Engineer: How does a minibinder cover exposed aromatic and methionine side chains while satisfying the charges and backbone groups around them? That is the problem at this mostly helical site on a hemerythrin-like metal-binding protein from Chlorobiales.

The target: MGFALTPWSSDFENGIIWQDLQHRELVQAVHKLYGAIASKQDDSVIQSIIEFLHDYTKNHFDMEERYMEETHYPELLSHVERHKEFIDMLENFEAERVQSKYMANLSLCYDLNEWTLKHIRTYDRQLAIFLQNERGLAF

The starting binder: SKLKEKYKEIARRLIAIYEKLPPSSEAKKRALKLANIVEFYAENGGLTEKEFEDEKEFLKKQVEKIKKEVAEGKDVGGDVEKEIEILEKIID

Computed backbone of the complex, before any changes:
């Protein structure tokens, strides 16, 4: 394997156990989708991965947003806009994939992976630092 | 196979383009992304003439975007443009 999607690594951990576990699951799901498309797996397999990714992502974002609301996170609005961007990317992928060719679909998955990892190390890292400061005495 | 080698040659040419472009170049990012996709597909997918013909239009559009992005950049020599011409011929 000469080239692959940027993999998950501990460098992406932000120090909040539930967040780190959910981030790893999201990245693994994107990688599973990429592999399934490239190996031309049945549409039902690809669709089930997309449904998992969609549901898991929404639940993950809802959890982060609830923490942001409860703590009055200063960057709540901008962070929520980033979450909307990802949902839009995923929904666009769902809507277009049946009519798209395999490499076009791989290109979208590549973008999902890169977006996810960048979001984790920037916006989610900022949130994690904030939440830890708010609850630092409880750790 | 002959098609697998063609995909690998496409990926190698994309890496050659990538290596000749400055770090901030949109074309550099696109070239690396496309090389990754092509190599991954060649190693994991079916490699029939039909499949290549189906993907050819996507590849051509991406190379045209690279070509546009290179033309808009200032610090590229003719070496990159020659690599793009070679790549275009391989895809055809």
């Amino acid at each position: 394997m000469g080239f692959a999607l940027t993999p998950w690594s501990s460098d992406f951990e932000n120090g909040i156990i539930w967040q780190d576990l959910q981030h790893r699951e999201l990245v693994q799901a994107v990688h599973k989708l990429y592999g399934a498309i490239a190996s031309k797996q049945d549409d039902s397999v690809i669709q089930s991965i997309i449904e998992f990714l969609h549901d898991y992502t929404k639940n993950h974002f809802d959890m982060e947003e609830r923490y942001m609301e409860e703590t009055h996170y200063p960057e709540l609005l901008s962070h929520v806009e980033r979450h909307k961007e990802f949902i839009d990317m995923l929904e666009n992928f769902e809507a277009e994939r049946v009519q798209s060719k395999y490499m076009a679909n791989l290109s979208l998955c590549y973008d999902l992976n890169e977006w996810t990892l960048k979001h984790i190390r920037t916006y989610d890292r900022q949130l994690a630092i904030f939440l830890q400061n708010e609850r630092g005495l409880a750790f | 196979s002959k098609l697998k080698e063609k995909y690998k040659e496409i990926a190698r040419r994309l890496i050659a383009i990538y290596e000749k472009l400055p770090p901030s170049s949109e074309a550099k990012k696109r070239a690396l992304k496309l090389a990754n996709i092509v190599e991954f597909y060649a190693e994991n997918g079916g490699l029939t003439e039909k499949e290549f013909e189906d993907e050819k239009e996507f590849l051509k559009k991406q190379v045209e975007k690279i070509k546009k992005e290179v033309a808009e950049g200032k610090d590229v020599g003719g070496d990159v443009e020659k690599e793009i011409e070679i790549l275009e011929k391989i895809i055809d």

Analyst: The structures and binding effects here all come from computation, not measurement. The binder meets the site mainly through its second and third helices. Each variant is built on the working design, the best one so far, and compared with it.

Engineer: Take K33->L, I37->A and L47->Y. Binder K33 hydrogen-bonds to target S107, lies against target Y110 and forms a salt bridge with target D111. I37 touches target M103, L106 and S107, while L47, in a loop, has no steady partner.

Analyst: This variant comes out far behind in the prediction, with no reliable placement on the target. Losing both polar bonds and nonpolar bulk from helix 2 may be responsible.

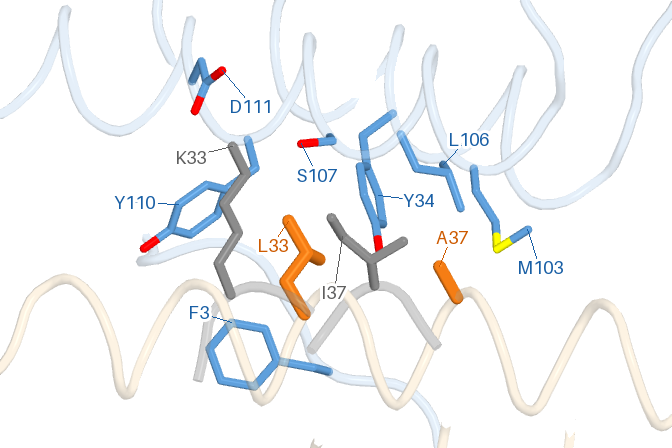
K33->L and I37->A near target M103, S107, Y110 and D111, with old side chains gray, new ones orange and target residues blue. Throughout, dashed lines are the polar contacts of just the one model drawn; the text goes by what most predictions agree on, which may be fewer bonds.

Engineer: What about K33->L with N36->L and E39->L, all on helix 2? N36 touches target F3 and Y110, and E39 touches target F3.

Analyst: The combination is predicted to be very harmful. No dependable complex emerges, so I can only suspect that leucines fail to replace useful polar groups.

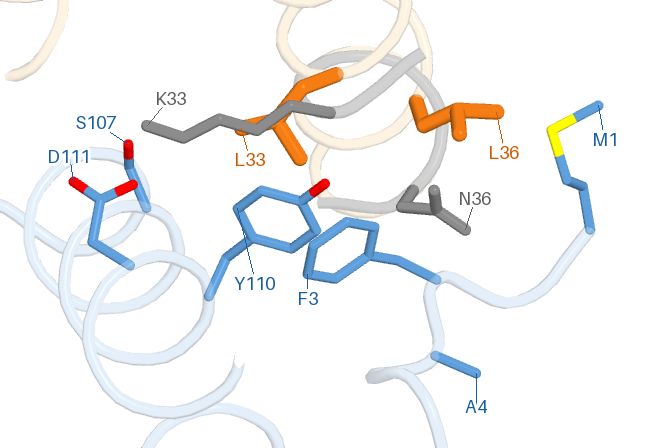
K33->L and N36->L beside target F3, S107, Y110 and D111.

Engineer: Consider V38->L, E51->Y and F58->R. V38 touches target M103. On helix 3, E51 pairs with target K40, and F58 covers target M103, A104 and S107.

Analyst: It falls far behind in the prediction, and its position is uncertain. Plausible costs include losing the salt bridge and placing a charge beside methionine.

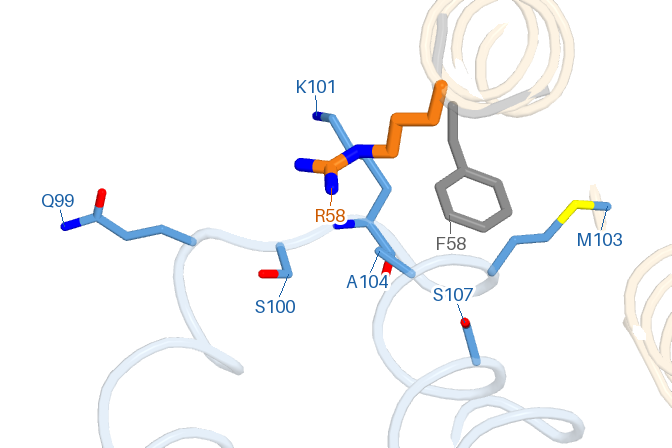
F58->R near target M103, A104 and S107, with the variant laid onto the earlier design's pose.

Engineer: And Y7->L, Y41->I and V70->I? Y7 reaches target M103 from helix 1, Y41 meets target Y102, M103 and L106 from helix 2, and V70 on helix 3 has no steady contact.

Analyst: This one comes out ahead in the prediction and becomes the working design. I41 keeps the tyrosine's partners, while L7 and I70 make no steady contact. Binder I37 gains target Y110 and L47 gains target Y102, though I37 and V38 leave target M103. A smaller side chain at 41 may fit more easily, but its contribution is not isolated.

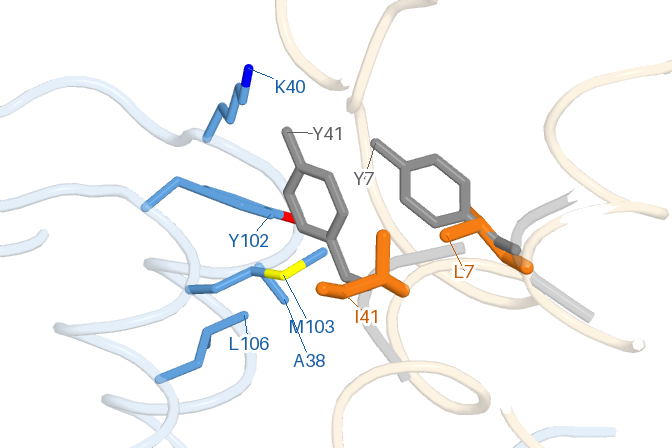
Y41->I and Y7->L with target Y102, M103 and L106.

Engineer: On that background, how do K33->L and N36->L fare? K33 still bonds to target S107 and D111, and N36 now hydrogen-bonds to target Y110.

Analyst: The pair is predicted to be strongly harmful. The binder shifts, with L33 touching target Y110 and L36 touching target F3. Those nonpolar contacts apparently cannot repay the lost polar bonds.

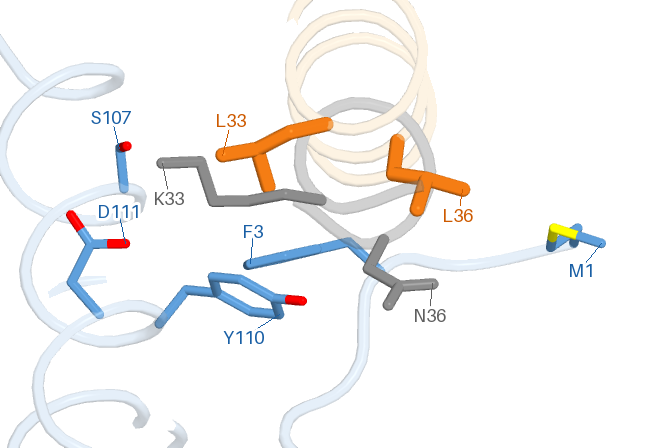
K33->L and N36->L facing target F3, S107, Y110 and D111.

Engineer: Suppose K33->L comes with L47->Y, where the loop leucine now rests on target Y102.

Analyst: The prediction puts it far behind. Y47 reaches target Y102 and M103, but the binder moves and L33 retains only target Y110. Losing lysine's bonds is a likely cost, although K33->L never appears alone.

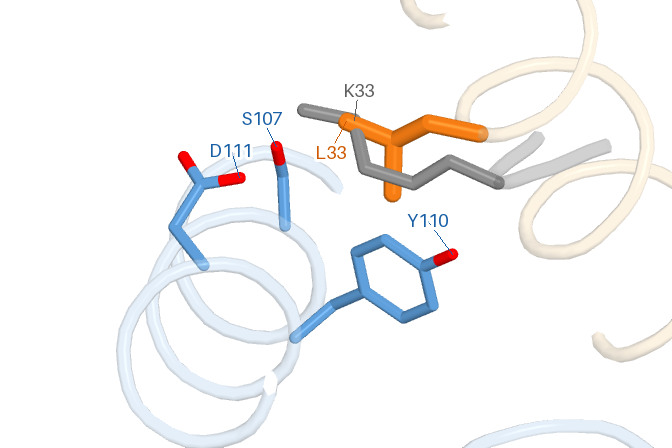
K33->L beside target S107, Y110 and D111.

Engineer: What about E39->F and I41->L? E39 lies against target F3, and I41 against target Y102, M103 and L106.

Analyst: Together they are predicted to be helpful, and both enter the working design. F39 keeps target F3, and L41 adds target A38 to the existing partners. Binder I37 gains target Y34, and both I37 and V38 regain target M103, though N36 loses its hydrogen bond. An aromatic neighbor for phenylalanine and leucine's different branching could each improve the fit.

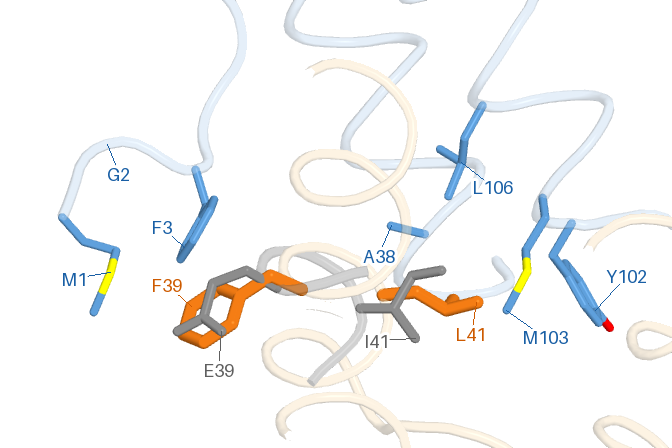
I41->L and E39->F with target F3, A38, Y102, M103 and L106.

Engineer: Take L7->F and N36->D. L7 only grazes target M103, while N36 touches target F3 and Y110.

Analyst: That comes out behind in the prediction. F7 reaches target M103 and D36 hydrogen-bonds to target Y110, but D36 leaves target F3, and I37 loses target Y34 and Y110. The lost packing may outweigh the gains.

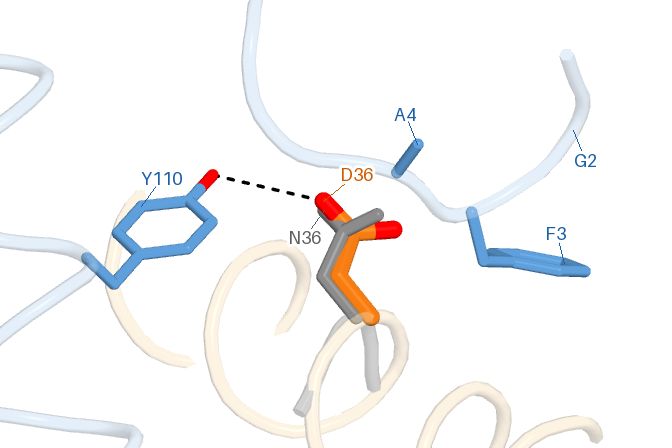
N36->D near target F3 and Y110.

Engineer: How about E26->P, K33->R and F39->E? E26 on helix 2 has no steady partner, K33 bonds to target S107 and D111, and F39 touches target F3.

Analyst: These changes are predicted to be harmful. R33 preserves the salt bridge but loses the hydrogen bond to target S107, and E39 still touches target F3. The missing bond, the missing ring or a proline straining the helix could each contribute.

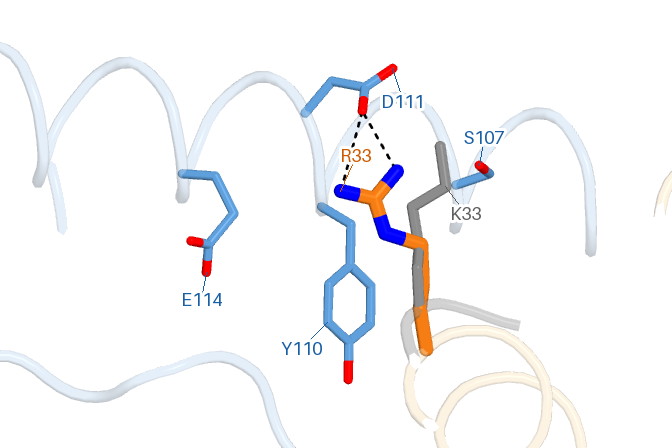
K33->R with target S107, Y110, D111 and E114.

Engineer: Consider I37->R, L41->R and F58->Y. I37 sits among target Y34, M103, L106, S107 and Y110. L41 meets target A38, Y102, M103 and L106, and F58 covers target M103 and A104.

Analyst: The variant lands far behind in the prediction, without a trustworthy binding arrangement. Burying arginines in this largely nonpolar patch is probably costly.

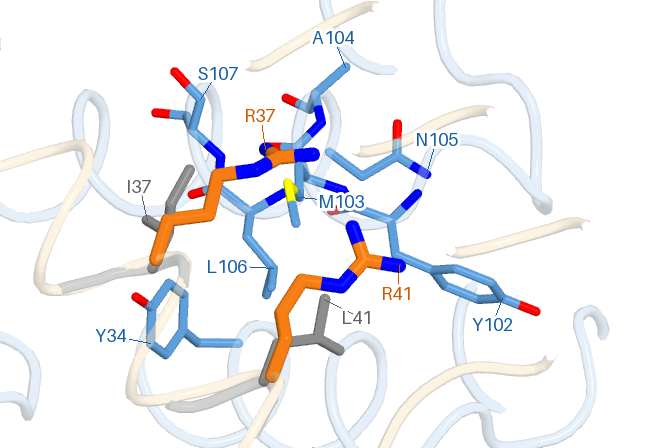
I37->R and L41->R near target Y34, Y102, M103 and L106, with the variant laid onto the earlier design's pose.

Engineer: What of A35->S, L47->I and E55->I? A35 brushes target F3, and L47 brushes target K40, Y102 and M103. E55 on helix 3 hydrogen-bonds to the backbone of target Y102 and M103.

Analyst: They are predicted to be very harmful. S35 has no steady contact, I47 touches target Y102, and I55 touches target M103 without the hydrogen bonds. Covering backbone polar groups with hydrocarbon likely carries a penalty.

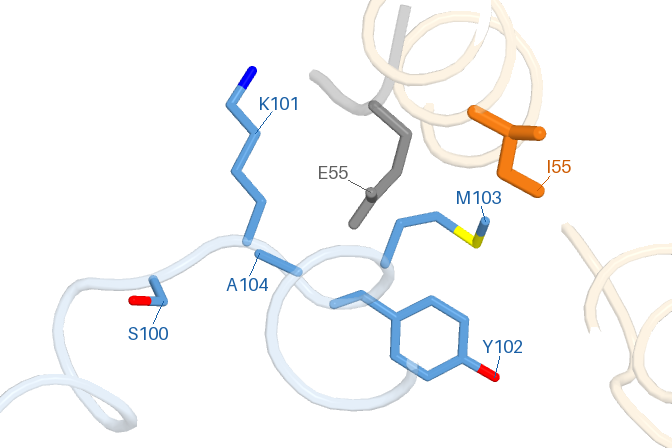
E55->I beside target K101, Y102 and M103.

Engineer: And L41->F with F58->M? Both old residues touch target M103, with L41 also reaching target A38, Y102 and L106.

Analyst: In the prediction, the pair comes out far behind. M58 keeps the phenylalanine's partners, but F41 loses target A38, and other binder residues lose contacts with target F3, Y34 and Y110. A ring at 41 may be too bulky for close seating, which would fit the earlier gain when tyrosine is replaced.

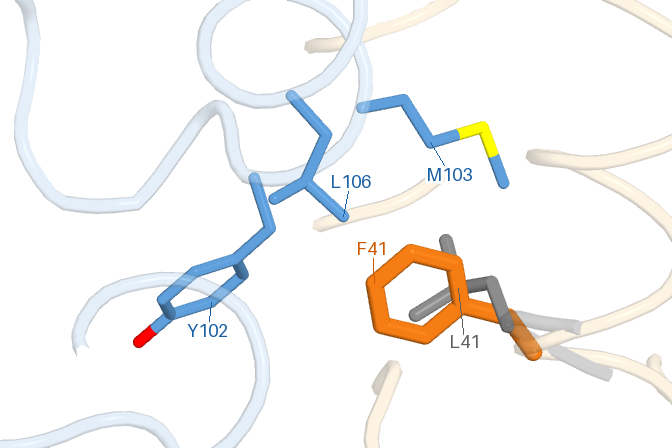
L41->F near target Y102, M103 and L106, with the old binder laid onto the new pose.

Engineer: Take L32->I, L41->M and E55->D. L32 skims target Y110, L41 sits in the nonpolar patch, and E55 bonds to the target backbone.

Analyst: This set is predicted to be harmful. I32 has no steady partner, M41 trades target M103 for target K40, and D55 keeps the backbone bonds. Binder I37 loses target Y34 and Y110, so the shorter acid or the flexible methionine may disturb packing further along the interface.

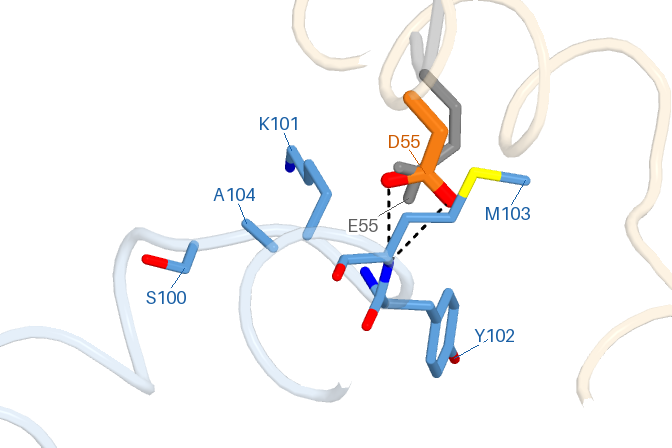
E55->D with target K101, Y102 and M103.

Engineer: Suppose L41->M comes with E51->H and E55->Q. Besides its salt bridge to target K40, E51 touches target Y102.

Analyst: It finishes far behind in the prediction. Q55 keeps the backbone bonds and adds target S100, but H51 hardly reaches target K40, and M41 loses target A38 and L106. Extra hydrogen bonding seems not to offset the lost charge pair and packing.

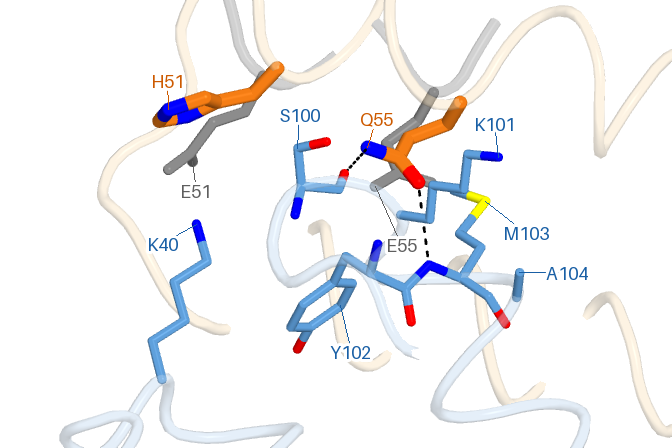
E55->Q and E51->H near target K40, S100, Y102 and M103.

Engineer: What about N36->V and I37->Q? N36 touches target F3 and Y110, and I37 occupies the patch around target L106.

Analyst: The changes are predicted to be strongly harmful, leaving no credible placement to inspect. A polar amide may suit that patch poorly, and valine is a weak helix former.

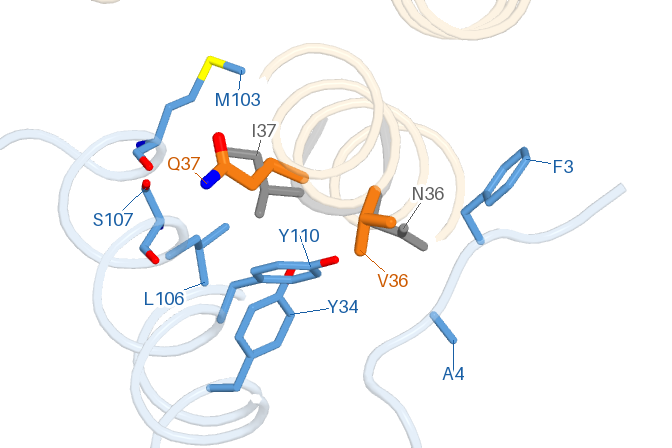
I37->Q and N36->V with target F3, Y34, L106 and Y110.

Engineer: Consider L32->F, I37->N and L47->M. I37 has its broad contacts, while L32 only skims target Y110 and L47 skims target K40, Y102 and M103.

Analyst: The prediction places this far behind. F32 and M47 remain marginal. N37 hydrogen-bonds to target Y34 and touches target L106, but loses target M103, S107 and Y110. The new bond probably cannot replace isoleucine's nonpolar coverage.

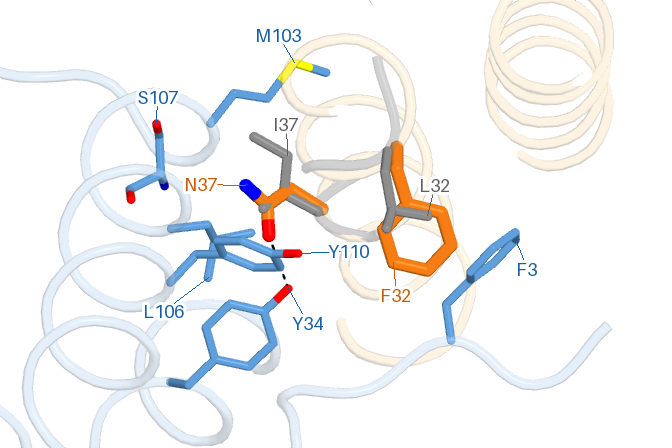
I37->N and L32->F near target F3, Y34, L106 and Y110.

Engineer: How do I37->A, E55->L and E81->D fare? I37 fills the central patch, E55 bonds to the target backbone, and E81 on helix 4 has no steady contact.

Analyst: They are predicted to be very harmful, and the binder finds no convincing position. Alanine likely leaves a gap, while leucine's side chain cannot accept hydrogen bonds.

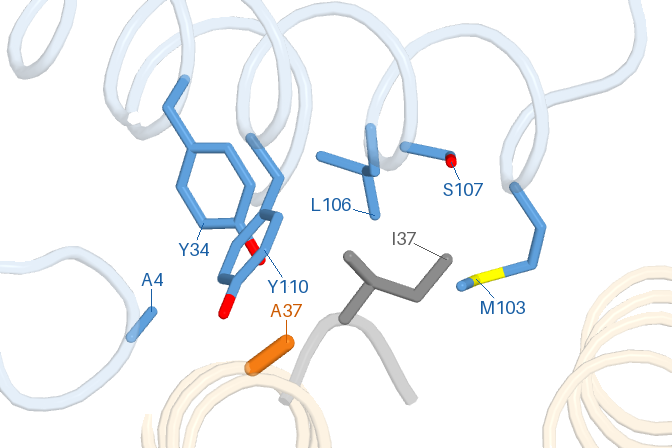
I37->A among target Y34, M103, L106, S107 and Y110.

Engineer: And A35->D with L47->S? A35 lightly touches target F3, and L47 lightly touches target K40, Y102 and M103.

Analyst: This comes out far behind in the prediction, with no reliable complex. Such faint contacts do not explain the result; the binder's own fold may be affected.

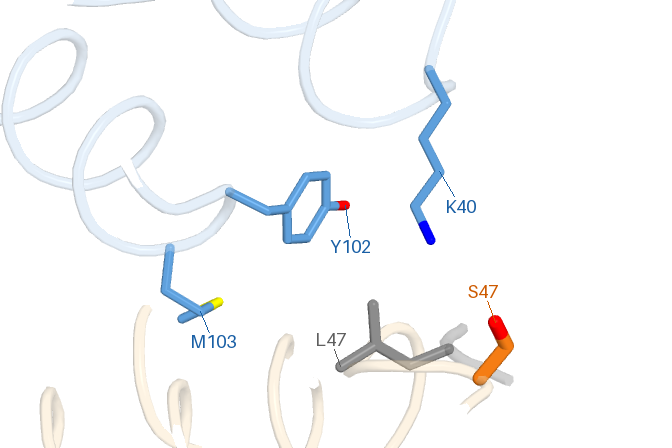
L47->S beside target K40, Y102 and M103.

Engineer: Which design is best overall?

Analyst: The working design carrying Y7->L, E39->F, Y41->L and V70->I. It comes out far ahead of the start in the prediction, with a confidently modelled interface.

Its sequence: SKLKEKLKEIARRLIAIYEKLPPSSEAKKRALKLANIVFFLAENGGLTEKEFEDEKEFLKKQVEKIKKEIAEGKDVGGDVEKEIEILEKIID

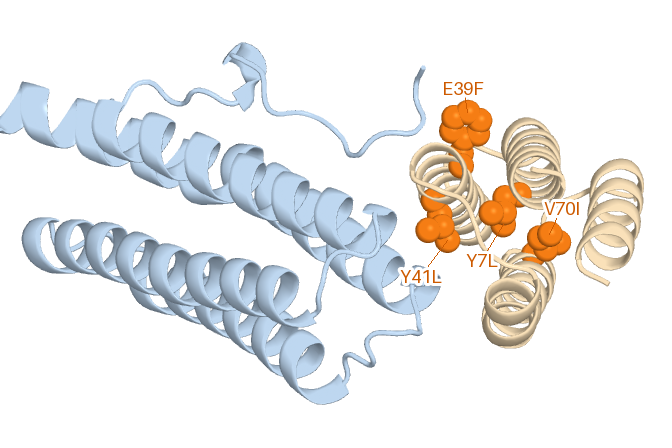
The whole final complex, with the target pale blue, the binder pale orange and side chains that differ from the start as orange spheres.

Engineer: What does this target want from a binder?

Analyst: The predictions favor a closely fitted nonpolar center. Binder I37 and L41 supply medium-sized aliphatic side chains around target M103 and L106, with V38, F58 and L59 also surrounding that methionine. Binder F39 meets target F3, and F40 covers target Y34, G35 and A38.

Around this center, they favor lysine at binder position 33 for target S107 and D111, asparagine at 36 beside target F3 and Y110, glutamate at 51 for target K40, and glutamate at 55 for the backbone of target Y102 and M103. Because the changes come in groups, these individual preferences are inferences. They argue against small or polar residues at 37, rings or charges at 41, and trading the surrounding polar bonds for more hydrocarbon.